Biochemist: One arginine stands out on this target, a transcriptional regulatory protein from Enterobacteriaceae: it sits on a helix, and both antibody chains reach it. Here are the sequences, numbered straight along each chain.

Target: MPMKFKQIQAFITVAREGNMTLAAEKMGITQSGLSRLLLSLEADLSASLFERHKHGMALSEYGSAFLPYALTMPNTEQKAREEIELIRGAGKGILRIGCVSSLLTSHFIDKLAAFHQRHPQIHLRIVDRIDSELYKLLLMHDIDIALCGPLPHDEKIVVRGKI

Starting design, heavy-chain then light-chain: VH: QVQLQHSGGGLEQPGGSLRISCAASGFSVGGFMMSWVRQAPGKGLQWVSTIAGARSRTHYADSVRGRFTVSRDTSKNMVYLQMNSLRVEDTALYYCVKGNIYFDFWGQGTLVTVSS VL: DIQMTQSPATLSVSPGETVTLSCRASQSVMPMLAWYRHKAGQAPMILVSGQSERASGAPARFSGSGYGTEFTLTITSLQSEDFAVYYCLQLLKPPYTFGQGTKVEVK

Predicted starting complex, target first:
């Protein structure tokens, strides 16, 4: 009984709105369709994720425990879609840059601002870490580019330049 | 339109008691996690307590556990914070906060001052 | 308890600059983190939640990223109303904990 992303979206939307009718409207489906998605998810998990009360829907203890994991799944989907768009060369998406603190100078920040002005549809996300942490972030695909000292050899990492 | 209106703030002596309130409109407090967050003068934000779920589960910061009680009245659409055994360090601006996943909407706060 | 550490403590910048604020958790909070702007005399305002979801009503110049223990908030083209204190908050589990704040002030 595999989970479906639409069931996860239904769970998150009901959790956010606290109300079945508003959640169904936000998803662009009928309330009966939404109820079916939730019941299917609850059957798969063998747990009731909500408690109905006079004025709406509240998370159960099971729902509260599931929520952080449910929120992770749409983010992973979004990252995958962004990778496909980068390959298309559309110039859209998020560029995640990791760098060591010594490179976060006023001159580097000015270069990033100039880059953003040339590519306003690209969102820049920057983290400041030591070399070993940047290596881990690259391998985990949490950053796209690292600006740092030499890293251990790894077939998954390409050195694009030296400064 | 979502609104959170505070009441009940004021001056108390150490060891005293005070109840502060938050009246909600535009949503039902029973359908949301409702929280209290405070800011002491010159300090950052500090979470105080949360009430959530159909069975009104409560959680408290260690600094207030046993002294403060969060509650709600869904028929009046009110959230309460009963503050007993008040201390000078409880002096703060207290915010009522709405949100099921994150702290989405904040009231303007009510000032509680504890001094002799 | 999950400790949240923000850096820098204070940031002096000019209007129109781009800034990045950091928040580090003592243990993984998964995507359960939010960023707030707190201007003096006003209620805190949610800006970004989860890994990158901009809150309804938050200006487009705010963007966030991160997962687990490391999170950032980026403000592009800083406006006059952005000179304020910024907080991160973990909402994975009680006690819910804020970072100590980053004050962004005019240079």
């Amino acid at each position: 009984m595999p989970m479906k992303f639409k069931q996860i979206q239904a769970f998150i939307t009901v959790a956010r709105e606290g109300n079945m009718t508003l959640a169904a409207e936000k998803m662009g489906i009928t309330q009966s369709g939404l109820s079916r998605l939730l019941l299917s998810l609850e059957a798969d998990l063998s747990a009731s994720l909500f408690e109905r009360h006079k004025h709406g829907m509240a998370l159960s203890e099971y729902g509260s425990a599931f929520l952080p994991y449910a929120l992770t799944m749409p983010n992973t989907e979004q990252k995958a879609r962004e990778e496909i768009e980068l390959i298309r060369g559309a110039g859209k998406g998020i560029l995640r840059i990791g760098c060591v603190s010594s490179l976060l100078t006023s001159h580097f920040i000015d270069k990033l601002a100039a880059f953003h002005q040339r590519h306003p549809q690209i969102h820049l996300r920057i983290v400041d870490r030591i070399d070993s942490e940047l290596y881990k972030l690259l391998l985990m695909h949490d950053i796209d580019i690292a600006l740092c000292g030499p890293l251990p050899h790894d077939e998954k990492i390409v050195v694009r330049g030296k400064i | 339109q979502v609104q959170l209106q505070h009441s009940g703030g004021g001056l108390e002596q150490p060891g005293g008691s005070l109840r502060i309130s938050c009246a909600a409109s535009g949503f039902s407090v029973g359908g949301f996690m409702m929280s209290w967050v405070r800011q002491a003068p010159g300090k950052g934000l500090q979470w105080v307590s949360t009430i959530a779920g159909a069975r009104s589960r409560t959680h408290y910061a260690d600094s207030v556990r046993g002294r403060f009680t969060v509650s709600r009245d869904t028929s009046k659409n009110m959230v309460y914070l009963q503050m007993n055994s008040l201390r000078v360090e409880d002096t703060a601006l207290y915010y009522c906060v709405k949100g099921n996943i994150y702290f989405d909407f904040w009231g303007q706060g009510t000032l509680v001052t504890v001094s002799s | 308890d999950i400790q949240m550490t923000q850096s820098p403590a204070t940031l002096s910048v000019s209007p129109g600059e781009t800034v990045t604020l950091s928040c580090r958790a003592s243990q993984s909070v998964m995507p359960m983190l939010a960023w707030y702007r707190h201007k003096a005399g006003q209620a805190p305002m949610i800006l970004v939640s989860g890994q990158s979801e901009r809150a309804s009503g938050a200006p487009a110049r705010f963007s966030g990223s991160g997962y687990g223990t490391e999170f950032t908030l980026t403000i592009t083209s800083l406006q006059s109303e952005d000179f304020a204190v910024y907080y991160c908050l973990q909402l994975l589990k009680p006690p819910y904990t804020f970072g100590q704040g980053t004050k962004v002030e005019v240079k």

What holds that arginine?

Structural biologist: It is Arg16. In the starting model, light-chain Glu53 forms a salt bridge with it and heavy-chain Ile101 packs against it. Around it lie a greasy helical patch (Pro68, Tyr69, Leu71), which the light-chain covers, and a strand edge running from Glu51 to His55, which the heavy-chain covers. Keep in mind that nothing here is measured: the structures are computed, and so is every verdict on binding, judged from how a structure prediction model rates the interface.

Biochemist: First trial, in the first light-chain loop, CDR-L1. Could you tell me whether valine in place of light-chain Pro31 is likely to hurt the interaction with the target?

Structural biologist: No, the interaction is predicted to stay about the same, so the starting design remains the running best. Pro31 packs on the target's Leu71; Val31 keeps that contact and adds Thr72 and Asn75. Both side chains are small and nonpolar, which may be why little changes.

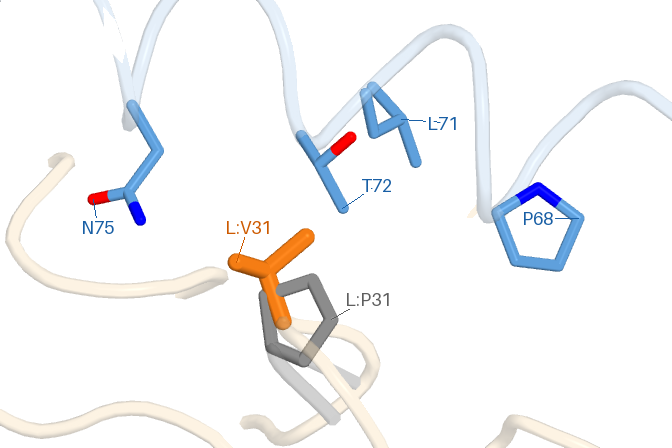
Light-chain Pro31 to valine beside target Pro68, Leu71, Thr72 and Asn75, with the old side chain gray, the new one orange and the target blue. Throughout, dashed lines are the polar contacts of just the one model drawn; a bond that most other predictions lack is treated as absent in the text.

Biochemist: Next, three replacements together: methionine in place of heavy-chain Ile101 in CDR-H3, valine in place of light-chain Pro31, and phenylalanine in place of light-chain Leu92 in CDR-L3. Does the binder hold onto the target any differently?

Structural biologist: Yes, it is predicted to hold on better, and this variant becomes the running best. Ile101 packs on the target's Arg16 and Leu67; Met101 also reaches Ile12 and Ala15. Val31 again touches Leu71, Thr72 and Asn75, while Phe92 stays on Pro68, as Leu92 does. Larger nonpolar side chains plausibly suit this greasy surface, but the trial cannot divide the credit.

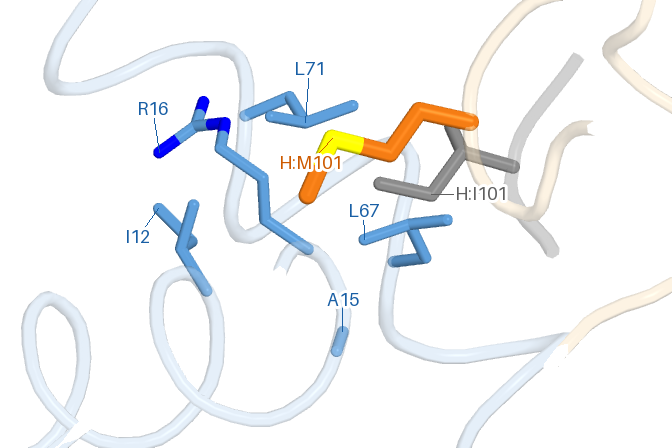
Heavy-chain Ile101 to methionine beside target Ile12, Ala15, Arg16, Leu67 and Leu71.

Biochemist: In what direction, if any, would leucine in place of light-chain Met30, in CDR-L1, move binding?

Structural biologist: Upward, by prediction, and the leucine is carried forward in the running best. Met30 packs on the target's Pro68 and Tyr69; Leu30 holds both and adds Thr72, while neighbouring Phe92 now meets Tyr69 too. This replacement stands alone, so the gain is its own, perhaps from a nonpolar side chain that fits the patch more fully.

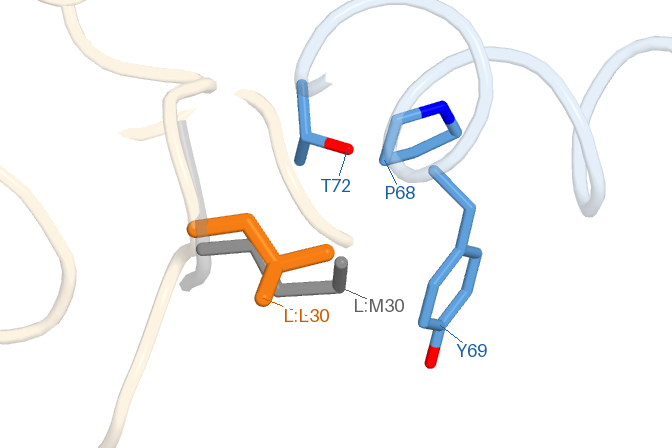
Light-chain Met30 to leucine beside target Pro68, Tyr69 and Thr72.

Biochemist: Now CDR-H1. Does the variant with tyrosine in place of heavy-chain Ser28 lose affinity for the target?

Structural biologist: No, affinity is predicted to hold about level, and the running best is unchanged. Ser28 only grazes the target's His53 and His55, whereas Tyr28 packs on both. Meanwhile the backbone of heavy-chain Gly31 gives up its hydrogen bond to His53, and the gain and the loss may offset each other.

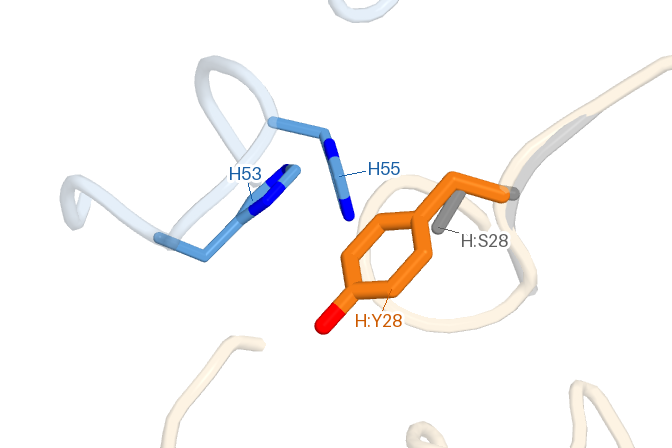
Heavy-chain Ser28 to tyrosine beside target His53 and His55, with the old binder overlaid.

Biochemist: Would lysine in place of heavy-chain Gly31, in CDR-H1, together with aspartate in place of light-chain Gly50, in CDR-L2, be likely to hurt the interaction?

Structural biologist: Yes, it is expected to hurt it badly, and the running best stays. On paper the contacts look good: Lys31 packs on the target's His55 and its side chain hydrogen-bonds to the backbone there, while Asp50 forms a salt bridge with Arg16. Yet Gly31's backbone bond to His53 goes, Met101 loses Ala15, and the whole pose shifts. The contacts alone don't account for so large a drop.

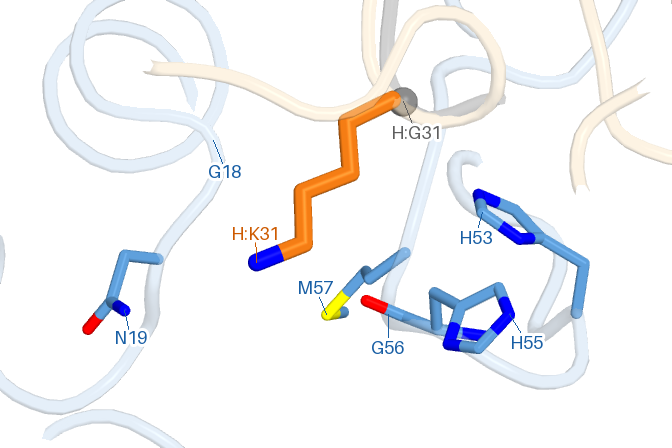
Heavy-chain Gly31 to lysine beside target Gly18, Asn19, His53, His55, Gly56 and Met57, with the old binder overlaid.

Biochemist: If lysine goes in place of heavy-chain Ser28, does the binder grip the target any differently?

Structural biologist: Not really; the prediction is about the same, and the running best stands. Ser28 makes only slight contact with the target's His53 and His55, and Lys28 packs on His55. That long, charged side chain finds no acidic partner here, which may be why the extra contact buys nothing.

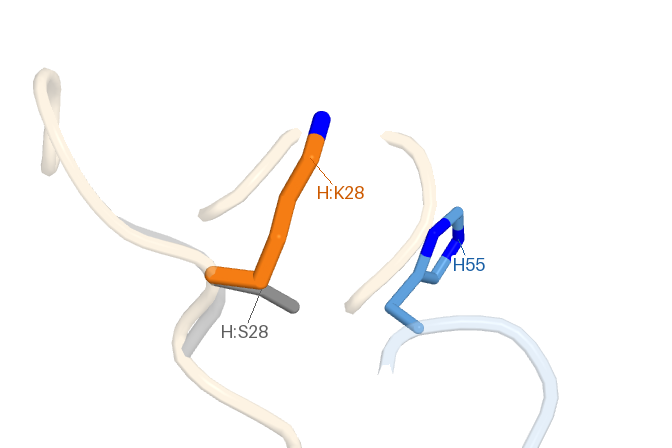
Heavy-chain Ser28 to lysine beside target His55, with the old binder overlaid.

Biochemist: Three heavy-chain replacements next: tyrosine in place of Gly31 and tryptophan in place of Phe32, both in CDR-H1, and threonine in place of Arg55 in CDR-H2. Which way does binding move?

Structural biologist: Downward, the model suggests, so the running best is kept. Tyr31 packs on the target's His53, Gly56 and Ala58, and Trp32 keeps Phe32's contacts with Glu17 and Gly18. But Arg55 has a salt bridge with Glu51 that uncharged Thr55 cannot make, and the backbone bonds from Gly30 and position 31 to His53 vanish. The lost charge pair is a likely contributor, though the three changes can't be separated.

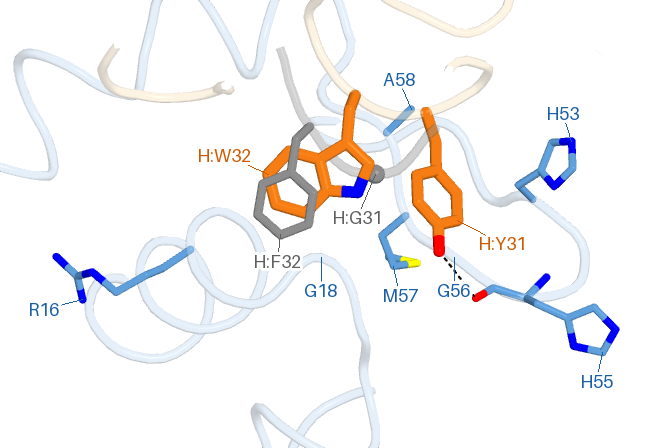
Heavy-chain Gly31 to tyrosine and Phe32 to tryptophan beside target Arg16, Gly18, His53, His55, Gly56, Met57 and Ala58.

Biochemist: Does arginine in place of heavy-chain Ser28 cost the binder affinity?

Structural biologist: No, the predicted affinity is about the same, and the running best doesn't change. Where Ser28 scarcely meets the target's His53 and His55, Arg28 packs on His55 and hydrogen-bonds to it. As with lysine, the added positive charge has no acidic partner here, which may limit its value.

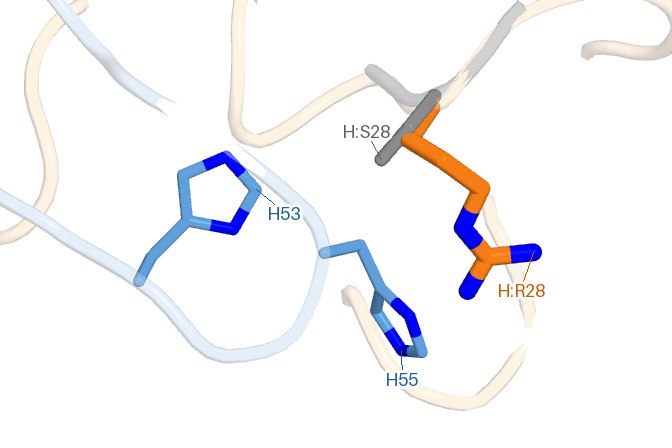
Heavy-chain Ser28 to arginine beside target His53 and His55.

Biochemist: Then isoleucine in place of heavy-chain Gly31 with asparagine in place of heavy-chain Arg55. Is that pair likely to hurt the interaction?

Structural biologist: No, it should help, according to the prediction, and both replacements enter the running best. Ile31 packs on the target's Gly18, His53, His55, Gly56 and Met57, where Gly31 offers only a backbone bond to His53. That bond goes, as does Gly30's, and Asn55 gives up the salt bridge with Glu51. The new nonpolar packing may outweigh those losses, but the pair is tested only together.

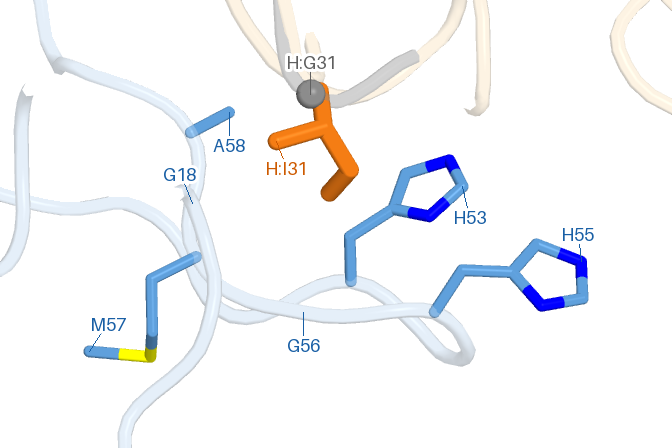
Heavy-chain Gly31 to isoleucine beside target Gly18, His53, His55, Gly56, Met57 and Ala58, with the old binder overlaid.

Biochemist: Suppose we swap in three heavy-chain aromatics: phenylalanine in place of Ile31, tyrosine in place of Gly53 in CDR-H2, and tryptophan in place of Tyr102 in CDR-H3. Does the hold change?

Structural biologist: Yes, the binder is predicted to lose its hold by a wide margin, and the running best stays put. Ile31 has its broad packing, while Gly53 and Tyr102 make only light contact, Gly53 with the target's Glu51, Ala58 and Leu59, Tyr102 with Leu71. For the variant, the model can't place the binder reliably, so there are no new contacts to read. Crowding from added bulk is possible, but unproven.

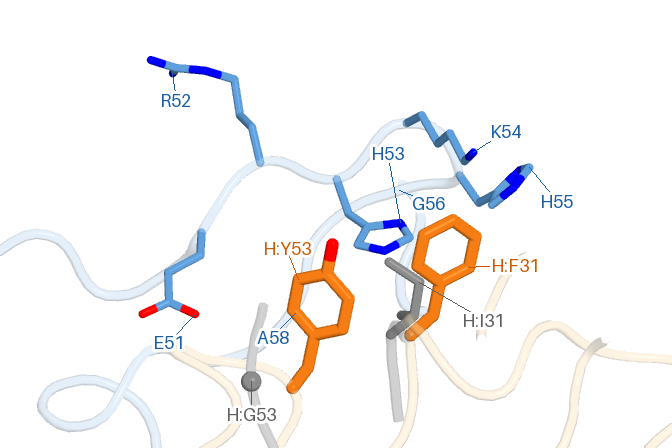
Heavy-chain Ile31 to phenylalanine and Gly53 to tyrosine, laid onto the earlier design's pose, beside target Glu51, Arg52, His53, Lys54, His55, Gly56 and Ala58.

Biochemist: In what direction would this trio move binding: glycine in place of heavy-chain Ile31, serine in place of heavy-chain Ala54 in CDR-H2, and isoleucine in place of light-chain Gln51 in CDR-L2?

Structural biologist: Downward, as predicted, and the running best is retained. Gly31 drops Ile31's packing to faint touches. Ser54 loses Ala54's packing and backbone hydrogen bond on the target's Glu51. Ile51 still packs on Asn75, as Gln51 does, and adds a backbone bond. Lost nonpolar packing at position 31 is a reasonable suspect, not an isolated cause.

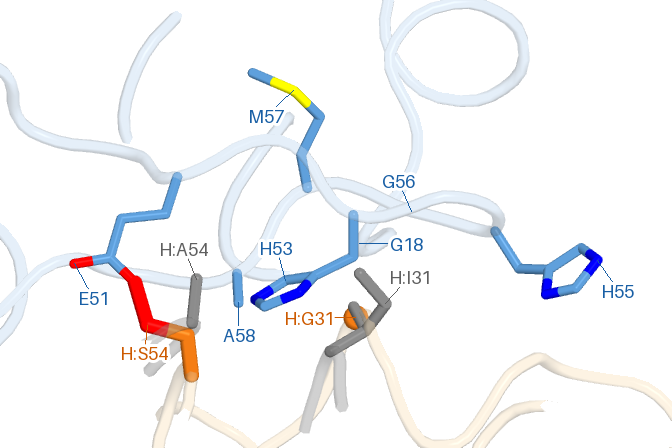
Heavy-chain Ile31 to glycine and Ala54 to serine beside target Gly18, Glu51, His53, His55, Gly56, Met57 and Ala58.

Biochemist: Does the variant with tyrosine in place of heavy-chain Ser28 and arginine in place of heavy-chain Asn55 lose affinity?

Structural biologist: No, it is predicted to gain affinity, and it becomes the running best. Tyr28 packs on the target's His55, which Ser28 only brushes. Arg55 restores the salt bridge with Glu51 that Asn55 lacks. Opposite charges make the arginine a plausible contributor, especially as Tyr28 alone is neutral in the earlier background, but this trial doesn't split the two.

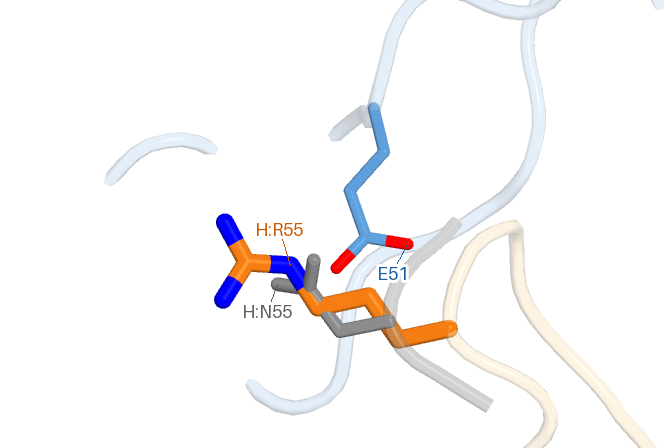
Heavy-chain Asn55 to arginine beside target Glu51.

Biochemist: Would leucine in place of heavy-chain Gly30, in CDR-H1, and lysine in place of light-chain Ser52, in CDR-L2, be likely to harm the interaction?

Structural biologist: No, it probably stays about the same by prediction, and the running best holds. Leu30 packs on the target's His53, which Gly30 hardly meets, but Ile31 lets go of that histidine. Ser52's hydrogen bond to Glu82 becomes a salt bridge from Lys52. The charge match is sensible, yet it brings no visible benefit in this pair.

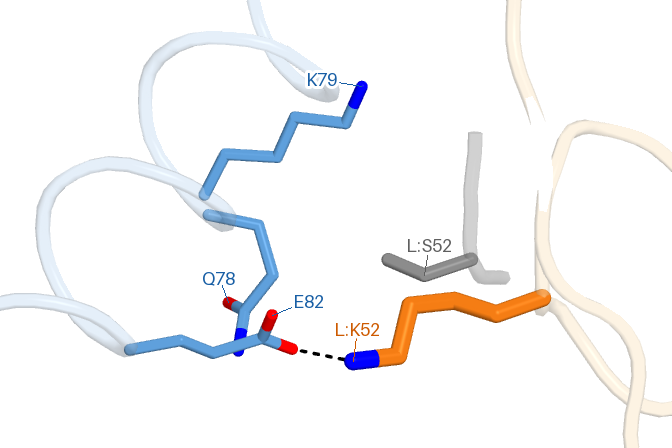
Light-chain Ser52 to lysine beside target Gln78, Lys79 and Glu82.

Biochemist: With serine in place of heavy-chain Arg57, in CDR-H2, and asparagine in place of light-chain Phe92, in CDR-L3, does the binder hold on differently?

Structural biologist: Yes, it is modelled as losing hold, and the running best remains. Arg57 forms a salt bridge with the target's Glu51, hydrogen-bonds to Leu59's backbone and to Ser64, and packs on Ser60 and Glu61; Ser57 just skims Glu61. Phe92 packs on Pro68 and Tyr69, while Asn92 only skims Pro68. Losing a charge pair and an aromatic contact plausibly hurts, in shares unknown.

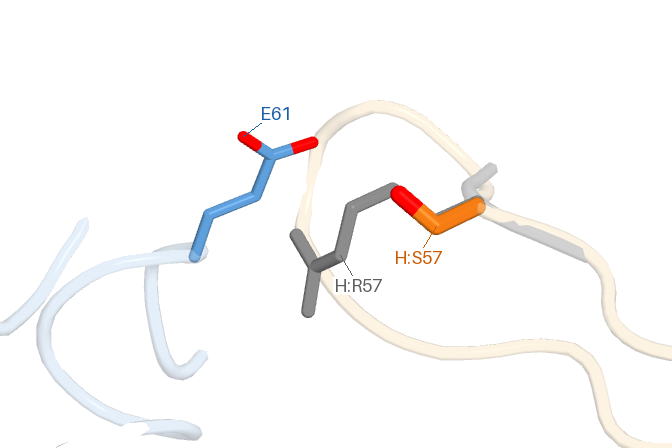
Heavy-chain Arg57 to serine beside target Glu61, with the old binder overlaid.

Biochemist: Which way, if any, does valine in place of heavy-chain Gly53, in CDR-H2, move binding?

Structural biologist: Downward, by prediction, so glycine stays in the running best. Gly53 lies lightly against the target's Glu51, Ala58 and Leu59. Val53 packs on Ala58, but the pose shifts: Ile31 leaves His55 and Met57, and Ala54 loses its backbone bond to Glu51. Here one replacement is tested alone, and its added bulk may be what displaces its neighbours.

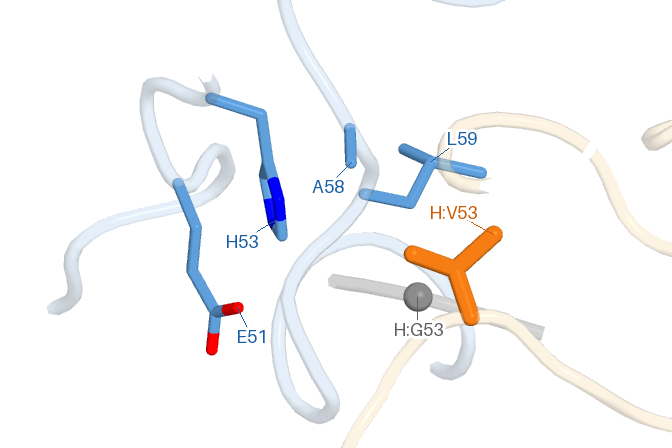
Heavy-chain Gly53 to valine beside target Glu51, His53, Ala58 and Leu59.

Biochemist: And tyrosine in place of heavy-chain Phe32, in CDR-H1, with glutamine in place of light-chain Ser52: is affinity lost?

Structural biologist: Yes, a loss is predicted, and the running best is unchanged. Phe32 packs on the target's Glu17; Tyr32 instead hydrogen-bonds to that residue's backbone. Ser52 bonds to Glu82, but Gln52 finds no steady partner. Ile31 also leaves Met57, and Leu30 leaves Thr72. The lost contacts fit the decline without showing which replacement drives it.

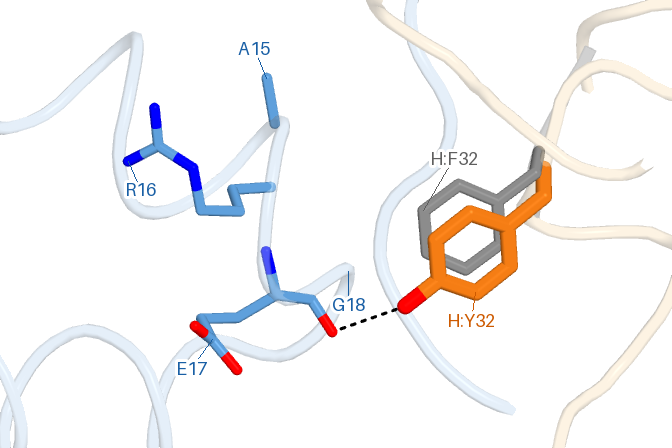
Heavy-chain Phe32 to tyrosine beside target Ala15, Arg16, Glu17 and Gly18.

Biochemist: So which design finishes on top?

Structural biologist: The one with Tyr28, Ile31 and Met101 in the heavy-chain and Leu30, Val31 and Phe92 in the light-chain. Arg55 is back to its starting identity. Its predicted binding is far better than the starting design's, and the modelled interface is confident.

Final design, heavy-chain then light-chain: VH: QVQLQHSGGGLEQPGGSLRISCAASGFYVGIFMMSWVRQAPGKGLQWVSTIAGARSRTHYADSVRGRFTVSRDTSKNMVYLQMNSLRVEDTALYYCVKGNMYFDFWGQGTLVTVSS VL: DIQMTQSPATLSVSPGETVTLSCRASQSVLVMLAWYRHKAGQAPMILVSGQSERASGAPARFSGSGYGTEFTLTITSLQSEDFAVYYCLQLFKPPYTFGQGTKVEVK

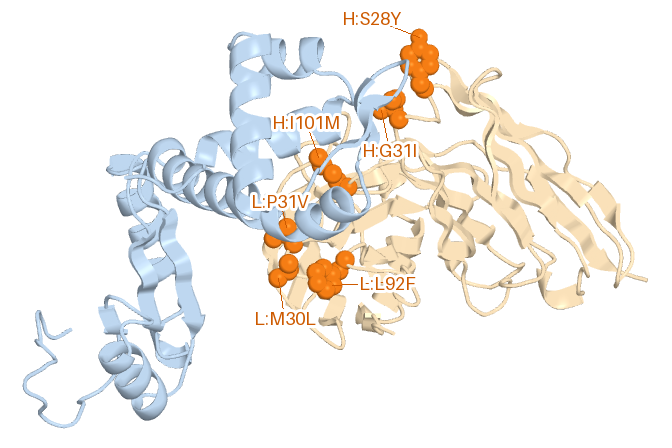
The whole final complex, target pale blue and binder pale orange, with side chains that differ from the start as orange spheres.

Biochemist: What does this target want from a binder?

Structural biologist: The predictions favor nonpolar side chains over the helical patch: leucine at light-chain 30, the clearest single gain, with phenylalanine at 92 and methionine at heavy-chain 101 supported only as part of a group. Valine at light-chain 31 is neutral alone.

At the strand edge they favor arginine at heavy-chain 57 and 55, facing the target's Glu51. That support comes from combined changes, and asparagine at 55 also appears in an improved pair. Isoleucine looks best at heavy-chain 31; glycine, lysine, tyrosine and phenylalanine there all appear in weaker combinations, so none is condemned by itself. Position 28 is forgiving: tyrosine, lysine and arginine are each neutral alone.

Avoid bulk at heavy-chain 53, where valine alone is harmful and tyrosine belongs to a failed trio. Keep phenylalanine at heavy-chain 32 and a side chain that reaches Glu82 at light-chain 52, though more tentatively. And don't trust a new hydrogen bond or salt bridge by itself: here, several arrive without any predicted gain.